# Reading a minibinder's interface with a HutD/Ves family protein

The starting design is an 88-residue minibinder set against a HutD/Ves family protein from Microbacteriaceae. Its N-terminal loop runs along a target strand, while helices 1, 3 and 4 gather around two target tryptophans. Nothing here is measured in a lab: every structure and outcome is a computed prediction.

Target sequence: MSHRTQTELGIIRPSDVEPEQWANGLGATRVMAAQPAWRISIAEIEGRMPFSFFPGVDRVLVPLSAWGVALEIEDDHHWICAHSAVSFRGEDRVIGQTGLRRTTVVNVMTRRSRARLDCEIRRGPGMDAEDVDAFVVLGGQVSAGAGWLPQGTVILRAAEPRTVSSETGSVALLRWCHFSKSSANQP

Starting binder: RYRFELTLSNERNSREGFDRFLDLRERAEEILAAGGSDEPDEDDARPVDADEAARLLGEGDPASVRALLNAIDAEDDPDVVFRILARV

The binder's Thr7 and Ser9 form backbone hydrogen bonds with the target's Ser87 and Ala85. Its Phe18, Phe21, Val81, Phe82 and Leu85 surround the target's Trp79, and helix 3 meets the target's Trp67 and Arg101. Each new design edits the working design, the best so far, and is compared with it.

## Helix 1 and the target's Trp79

I'd call Phe21 to Tyr a predicted loser for binding. The ring keeps its contacts with the target's Trp67, Ala70, Trp79, Thr98 and Gly99, and adds hydrogen bonds to the backbone of Gly68 and Gly99. Those bonds may not repay the cost of stripping water from a hydroxyl.

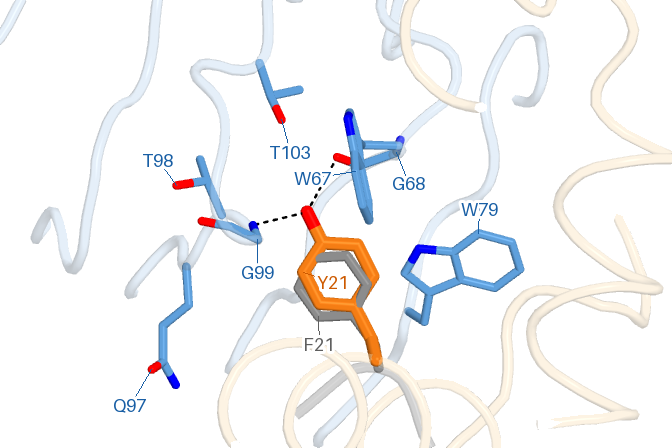
Phe21 to Tyr near the target's Trp67, Gly68, Trp79 and Gly99, with the old side chain gray, the new one orange and target residues blue. Dashes in these pictures mark polar contacts in a single prediction; the text goes by what most predictions agree on, which may be fewer bonds.

Our calculations indicate that Glu5 to Leu, Ser9 to Tyr and Phe18 to Tyr together disfavor complex formation. Leu5 gains a backbone hydrogen bond to the target's Ser87, but Tyr9 loses serine's bonds to the target's Ala85. Tyr18 trades contact with the target's Glu72 for a hydrogen bond to Gln97. No single edit can be blamed.

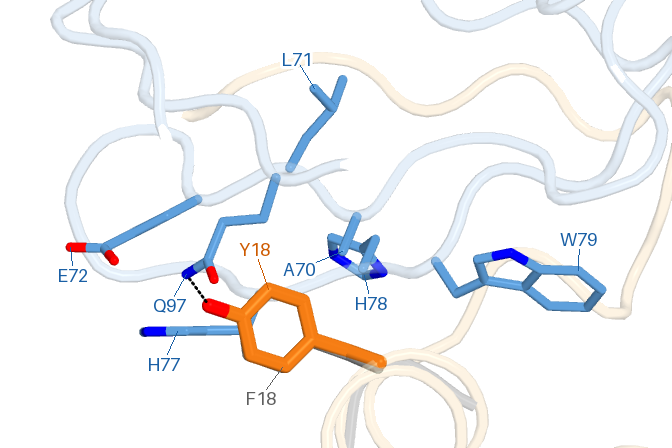
Phe18 to Tyr among the target's Glu72, His78, Trp79 and Gln97.

Gly17 to Ala is predicted to improve binding. Glycine only grazes the target's Trp79, whereas alanine's methyl rests against it. Alanine also suits helices better, so both packing and a steadier helix 1 may contribute. This becomes the working design.

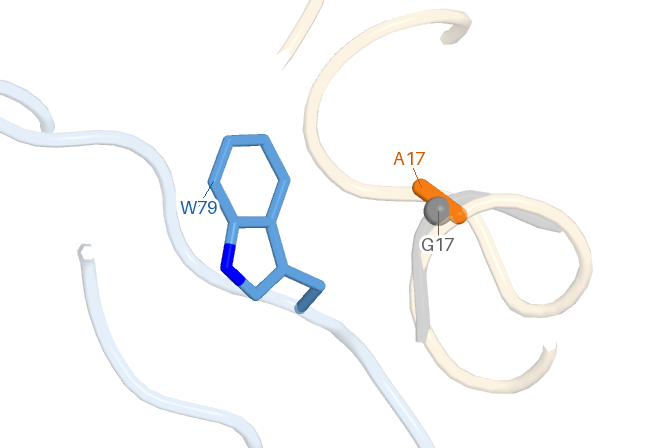
Gly17 to Ala beside the target's Trp79.

With Phe21 to Ile, Leu69 to Val and Leu85 to Met, predicted affinity falls sharply. Ile21 no longer reaches the target's Ala70 or Thr98. Val69 keeps leucine's partners, and Met85 adds the target's Trp67. Losing the broad ring at position 21 is a plausible cause, though this design cannot isolate it.

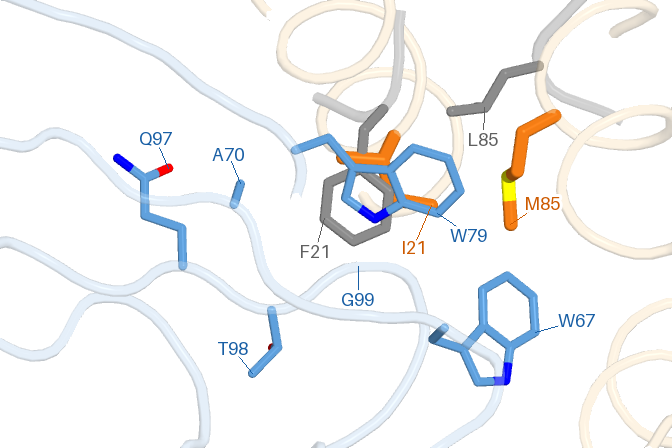
Phe21 to Ile and Leu85 to Met near the target's Trp67, Ala70 and Trp79.

## The N-terminal loop and the aromatic cluster

Judged against the working design, Phe4 to Tyr weakens predicted binding. Phe4 lies against the target's Ile73, His78, Val86, Ser87 and Phe88. Tyrosine hydrogen-bonds to the target's Asp76 and His78 but leaves Val86 and Ser87, apparently a poor exchange.

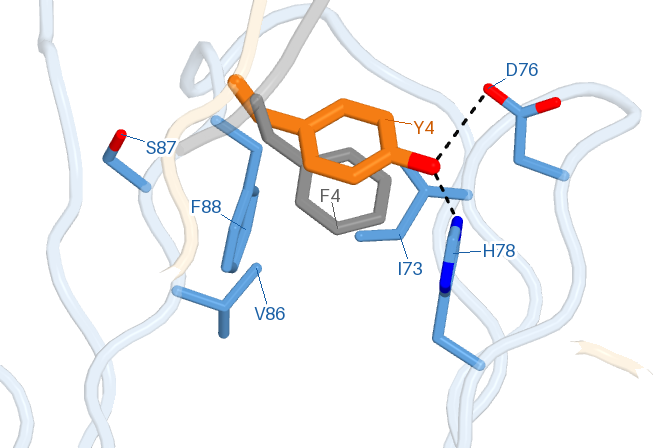
Phe4 to Tyr near the target's Ile73, Asp76, His78 and Val86.

The Phe21 to Leu design shows a large loss in predicted affinity. No reliable pose emerges, so there are no new contacts to read. Leucine is also hydrophobic, which suggests that the site between the target's Trp67 and Trp79 needs phenylalanine's flat shape too.

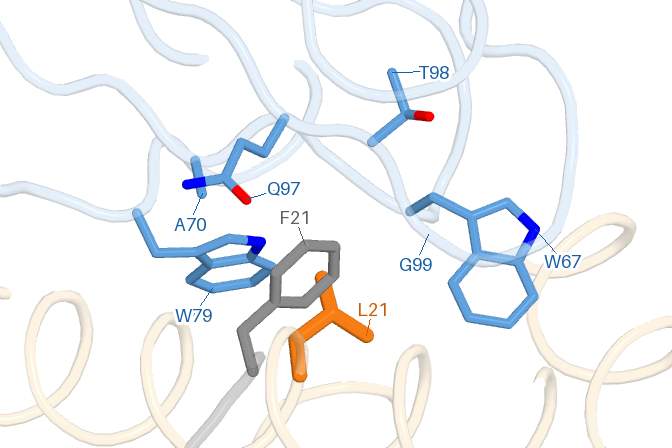
Phe21 to Leu, overlaid on the earlier pose, near the target's Trp67 and Trp79.

I'd call Leu6 to Tyr, Arg12 to Tyr and Arg66 to Ala together a heavy predicted loser for binding. Position 6 moves from the target's Val86 to Ala85 and Cys119, hydrogen-bonding to the latter's backbone. Tyr12 adds the target's Trp79, while position 66 stays marginal. The loop seems displaced, but the responsible edit is unclear.

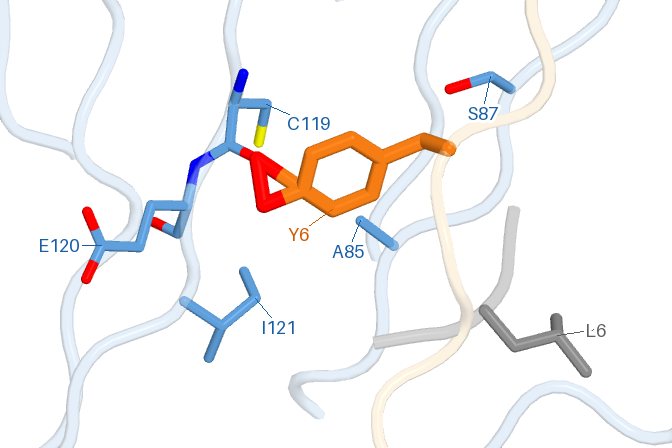
Leu6 to Tyr near the target's Ala85 and Cys119, with the old binder overlaid on the new pose.

Our calculations indicate that Phe4 to Met, Ile72 to Val and Glu75 to Met are together roughly neutral toward complex formation. Met4 gives up nearly all the ring's packing, Val72 still meets the target's Trp67, and Met75 has no lasting contact. A new salt bridge from the binder's Asp79 to the target's Arg123 may compensate. Phe4 looks replaceable in some settings, but the working design stays.

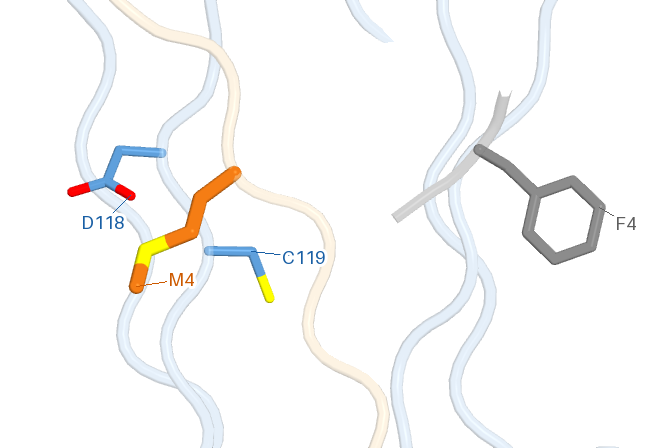
Phe4 to Met with the target's Asp118 and Cys119, the old binder overlaid on the new pose.

Leu8 to Ile is predicted to impair binding. Leu8 has no persistent target contact in the working design, and isoleucine only brushes the target's Val86. The contacts do not explain this result.

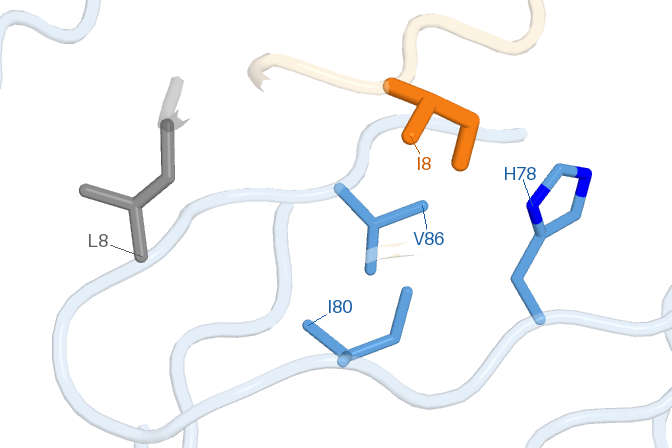
Leu8 to Ile near the target's His78, Ile80 and Val86, with the old binder overlaid on the new pose.

## Around the target's Ala66 and Trp67

With Ile72 to Ala, predicted affinity falls. Alanine still touches the target's Trp67, but the binder's Leu69 loses its packing there and its Asp73 loses a hydrogen bond to that residue. Since valine was tolerated alongside other edits, a methyl may simply be too small to seat helix 3.

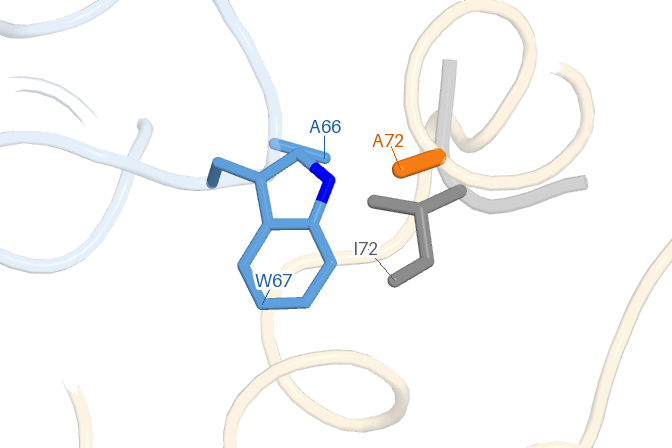
Ile72 to Ala beside the target's Ala66 and Trp67.

Judged against the working design, Asp77 to Trp greatly diminishes predicted binding. Aspartate scarcely meets the target's Ala66, and the tryptophan design has no dependable pose. The bulky ring might crowd the interface or disturb the binder's loop before helix 4, but contacts cannot settle this.

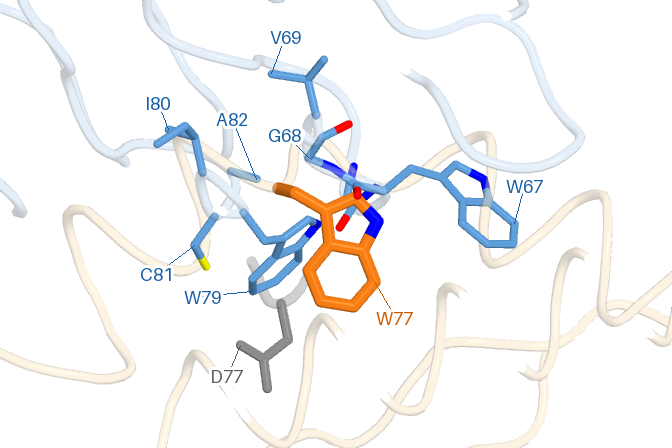
Asp77 to Trp, overlaid on the earlier pose, near the target's Ala66, Trp67 and Ala82.

## Across the loop and helices

The design with Tyr2 to Arg, Phe18 to Trp and Phe21 to Leu shows a large loss in computed affinity. Arg2 drops tyrosine's contacts with the target's Ser87, Arg89 and Asp92. Trp18 shifts from the target's His77 and His78 toward Gln97, Thr98 and Gly99, while Leu21 retains only Trp67. Leu21 was very costly alone, so this says little about the other edits.

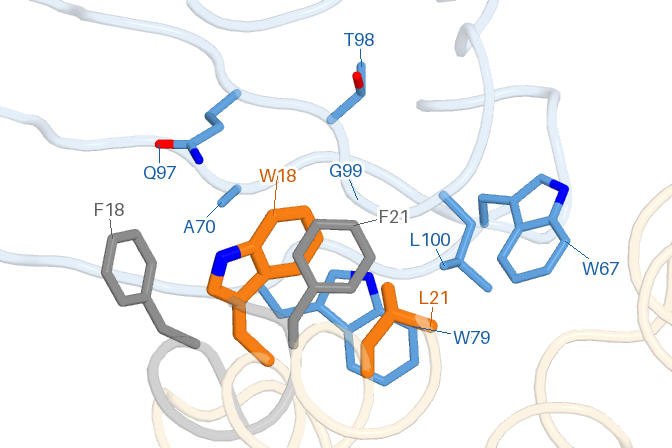
Phe18 to Trp and Phe21 to Leu near the target's Trp67, Trp79 and Thr98.

I'd call Phe4 to Leu, Leu69 to Ala and Asn70 to Tyr together a major predicted loser. They alter the loop's packing ring, a contact with the target's Trp67 and a hydrogen bond to its Arg101. Without a trustworthy new pose, their effects cannot be separated.

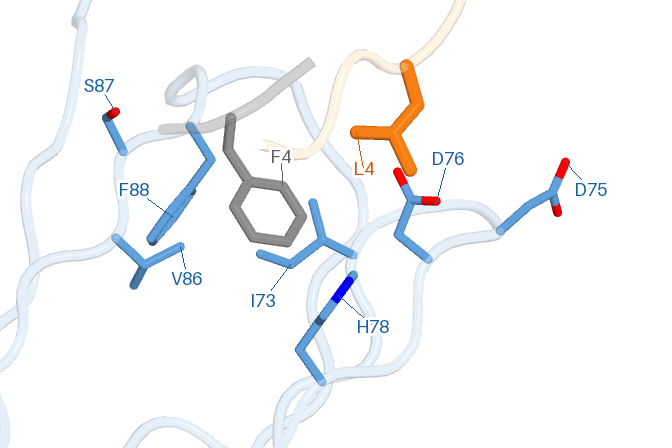
Phe4 to Leu, overlaid on the earlier pose, near the target's Ile73, Val86 and Phe88.

Our calculations indicate that Phe4 to Tyr, Arg12 to Ala and Phe82 to Asn strongly disfavor complex formation. Tyr4 again bonds to the target's Asp76 while shedding packing, and Ala12 leaves the target's Cys81. Asn82 puts a polar amide against the target's Trp79, which the binder's Val81 stops touching. The loss exceeds that of Tyr4 alone, perhaps because Trp79 has poorer hydrophobic cover.

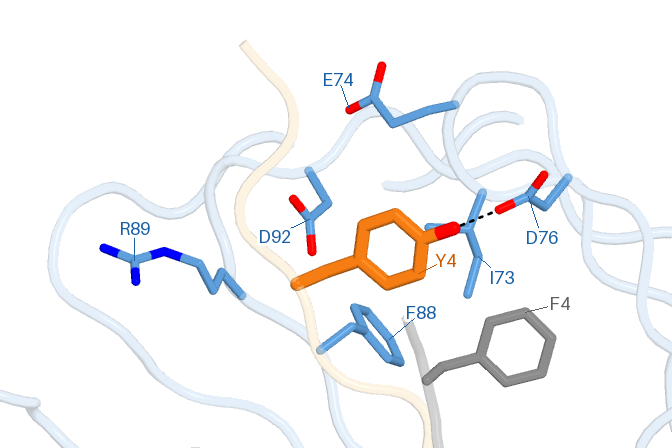
Phe4 to Tyr near the target's Ile73 and Asp76, with the old binder overlaid on the new pose.

## Near the target's His78 and Gln97

Leu6 to Ile, Leu22 to Ile and Leu69 to Ala together are predicted to improve binding. Position 6 moves from the target's Val86 to His78, and Ile22 stays on the target's Gln97. Ala69 keeps the target's Trp67 and Leu100 but releases Arg101. The binder's Asp79 also forms its salt bridge with the target's Arg123. No edit earns individual credit, and all three carry forward.

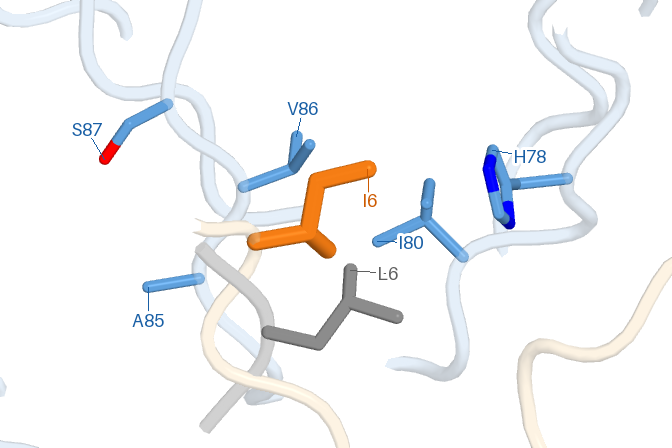
Leu6 to Ile near the target's His78 and Val86.

With Ile6 to Leu, Asn13 to Ser and Glu39 to Ala, predicted affinity stays about where it was. Leu6 loses the target's His78. Position 13 swaps hydrogen bonds with the target's His78 and Trp79 for packing on Ile80 and a bond to Cys81's backbone, possibly an even trade. Position 39 makes no steady contact either way. The working design is unchanged.

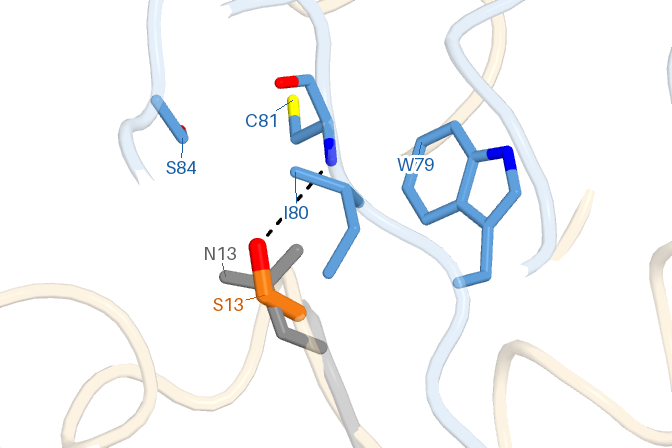
Asn13 to Ser near the target's Trp79, Ile80 and Cys81.

Judged against the working design, Phe4 to His, Arg25 to Phe and Ala67 to Arg together improve predicted binding. Phe25 gives up arginine's hydrogen bonds to the target's Gln97 and Thr98, lying instead across Gln97, Gly99 and Leu100. His4 only skims the target's Arg89, and Arg67 has no stable target contact. The ring's packing is an appealing explanation, though it is never tested alone. These edits are kept.

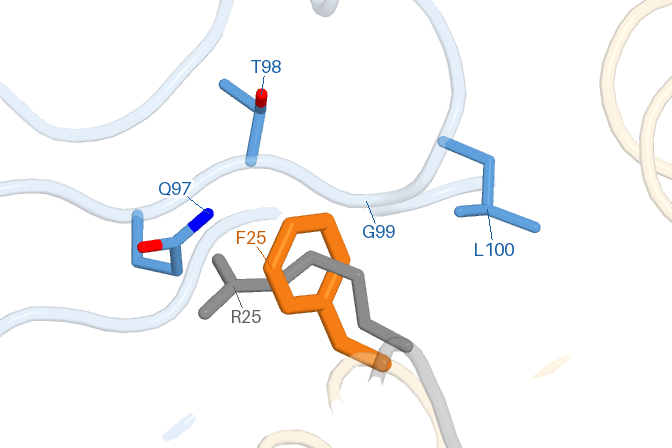
Arg25 to Phe beside the target's Gln97, Thr98, Gly99 and Leu100.

## The whole interface

That last design is the best overall, with a confidently modelled interface and far better predicted binding than the start. It carries His4, Ile6, Ala17, Ile22, Phe25, Arg67 and Ala69.

Final binder: RYRHEITLSNERNSREAFDRFIDLFERAEEILAAGGSDEPDEDDARPVDADEAARLLGEGDPASVRRLANAIDAEDDPDVVFRILARV

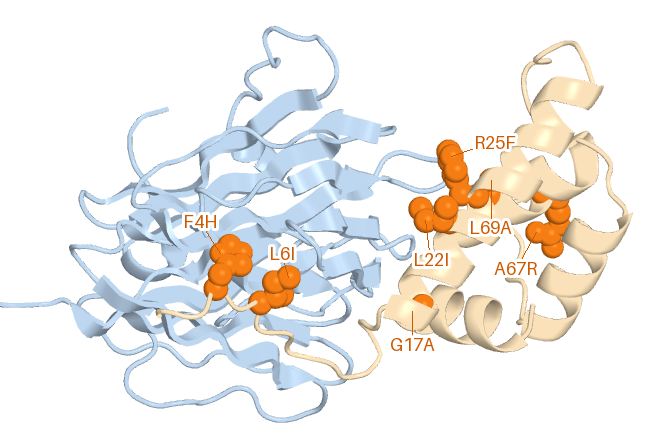
The final complex, with the target pale blue, the binder pale orange and side chains that differ from the start as orange spheres.

The predictions favor hydrophobic cover for the target's Trp79: alanine at binder position 17, phenylalanines at 18 and 21, and Val81, Phe82 and Leu85 from helix 4. Position 21 has the clearest preference, since both tyrosine and leucine fare worse as single edits. Against the target's Trp67, the predictions favor a branched hydrophobic residue at binder position 72, while alanine can serve at 69. The binder's Ile22 and Phe25 suit the stretch from target Gln97 to Leu100, though both arrive with other edits.

The favored design also keeps polar anchors: binder Thr7 and Ser9 to target Ser87 and Ala85, binder Asn70 to target Arg101, and binder Asp79 to target Arg123. The predictions argue against tyrosine at binder position 4, isoleucine at 8, alanine at 72 and tryptophan at 77, and against assuming that an added hydrogen bond will improve the fit.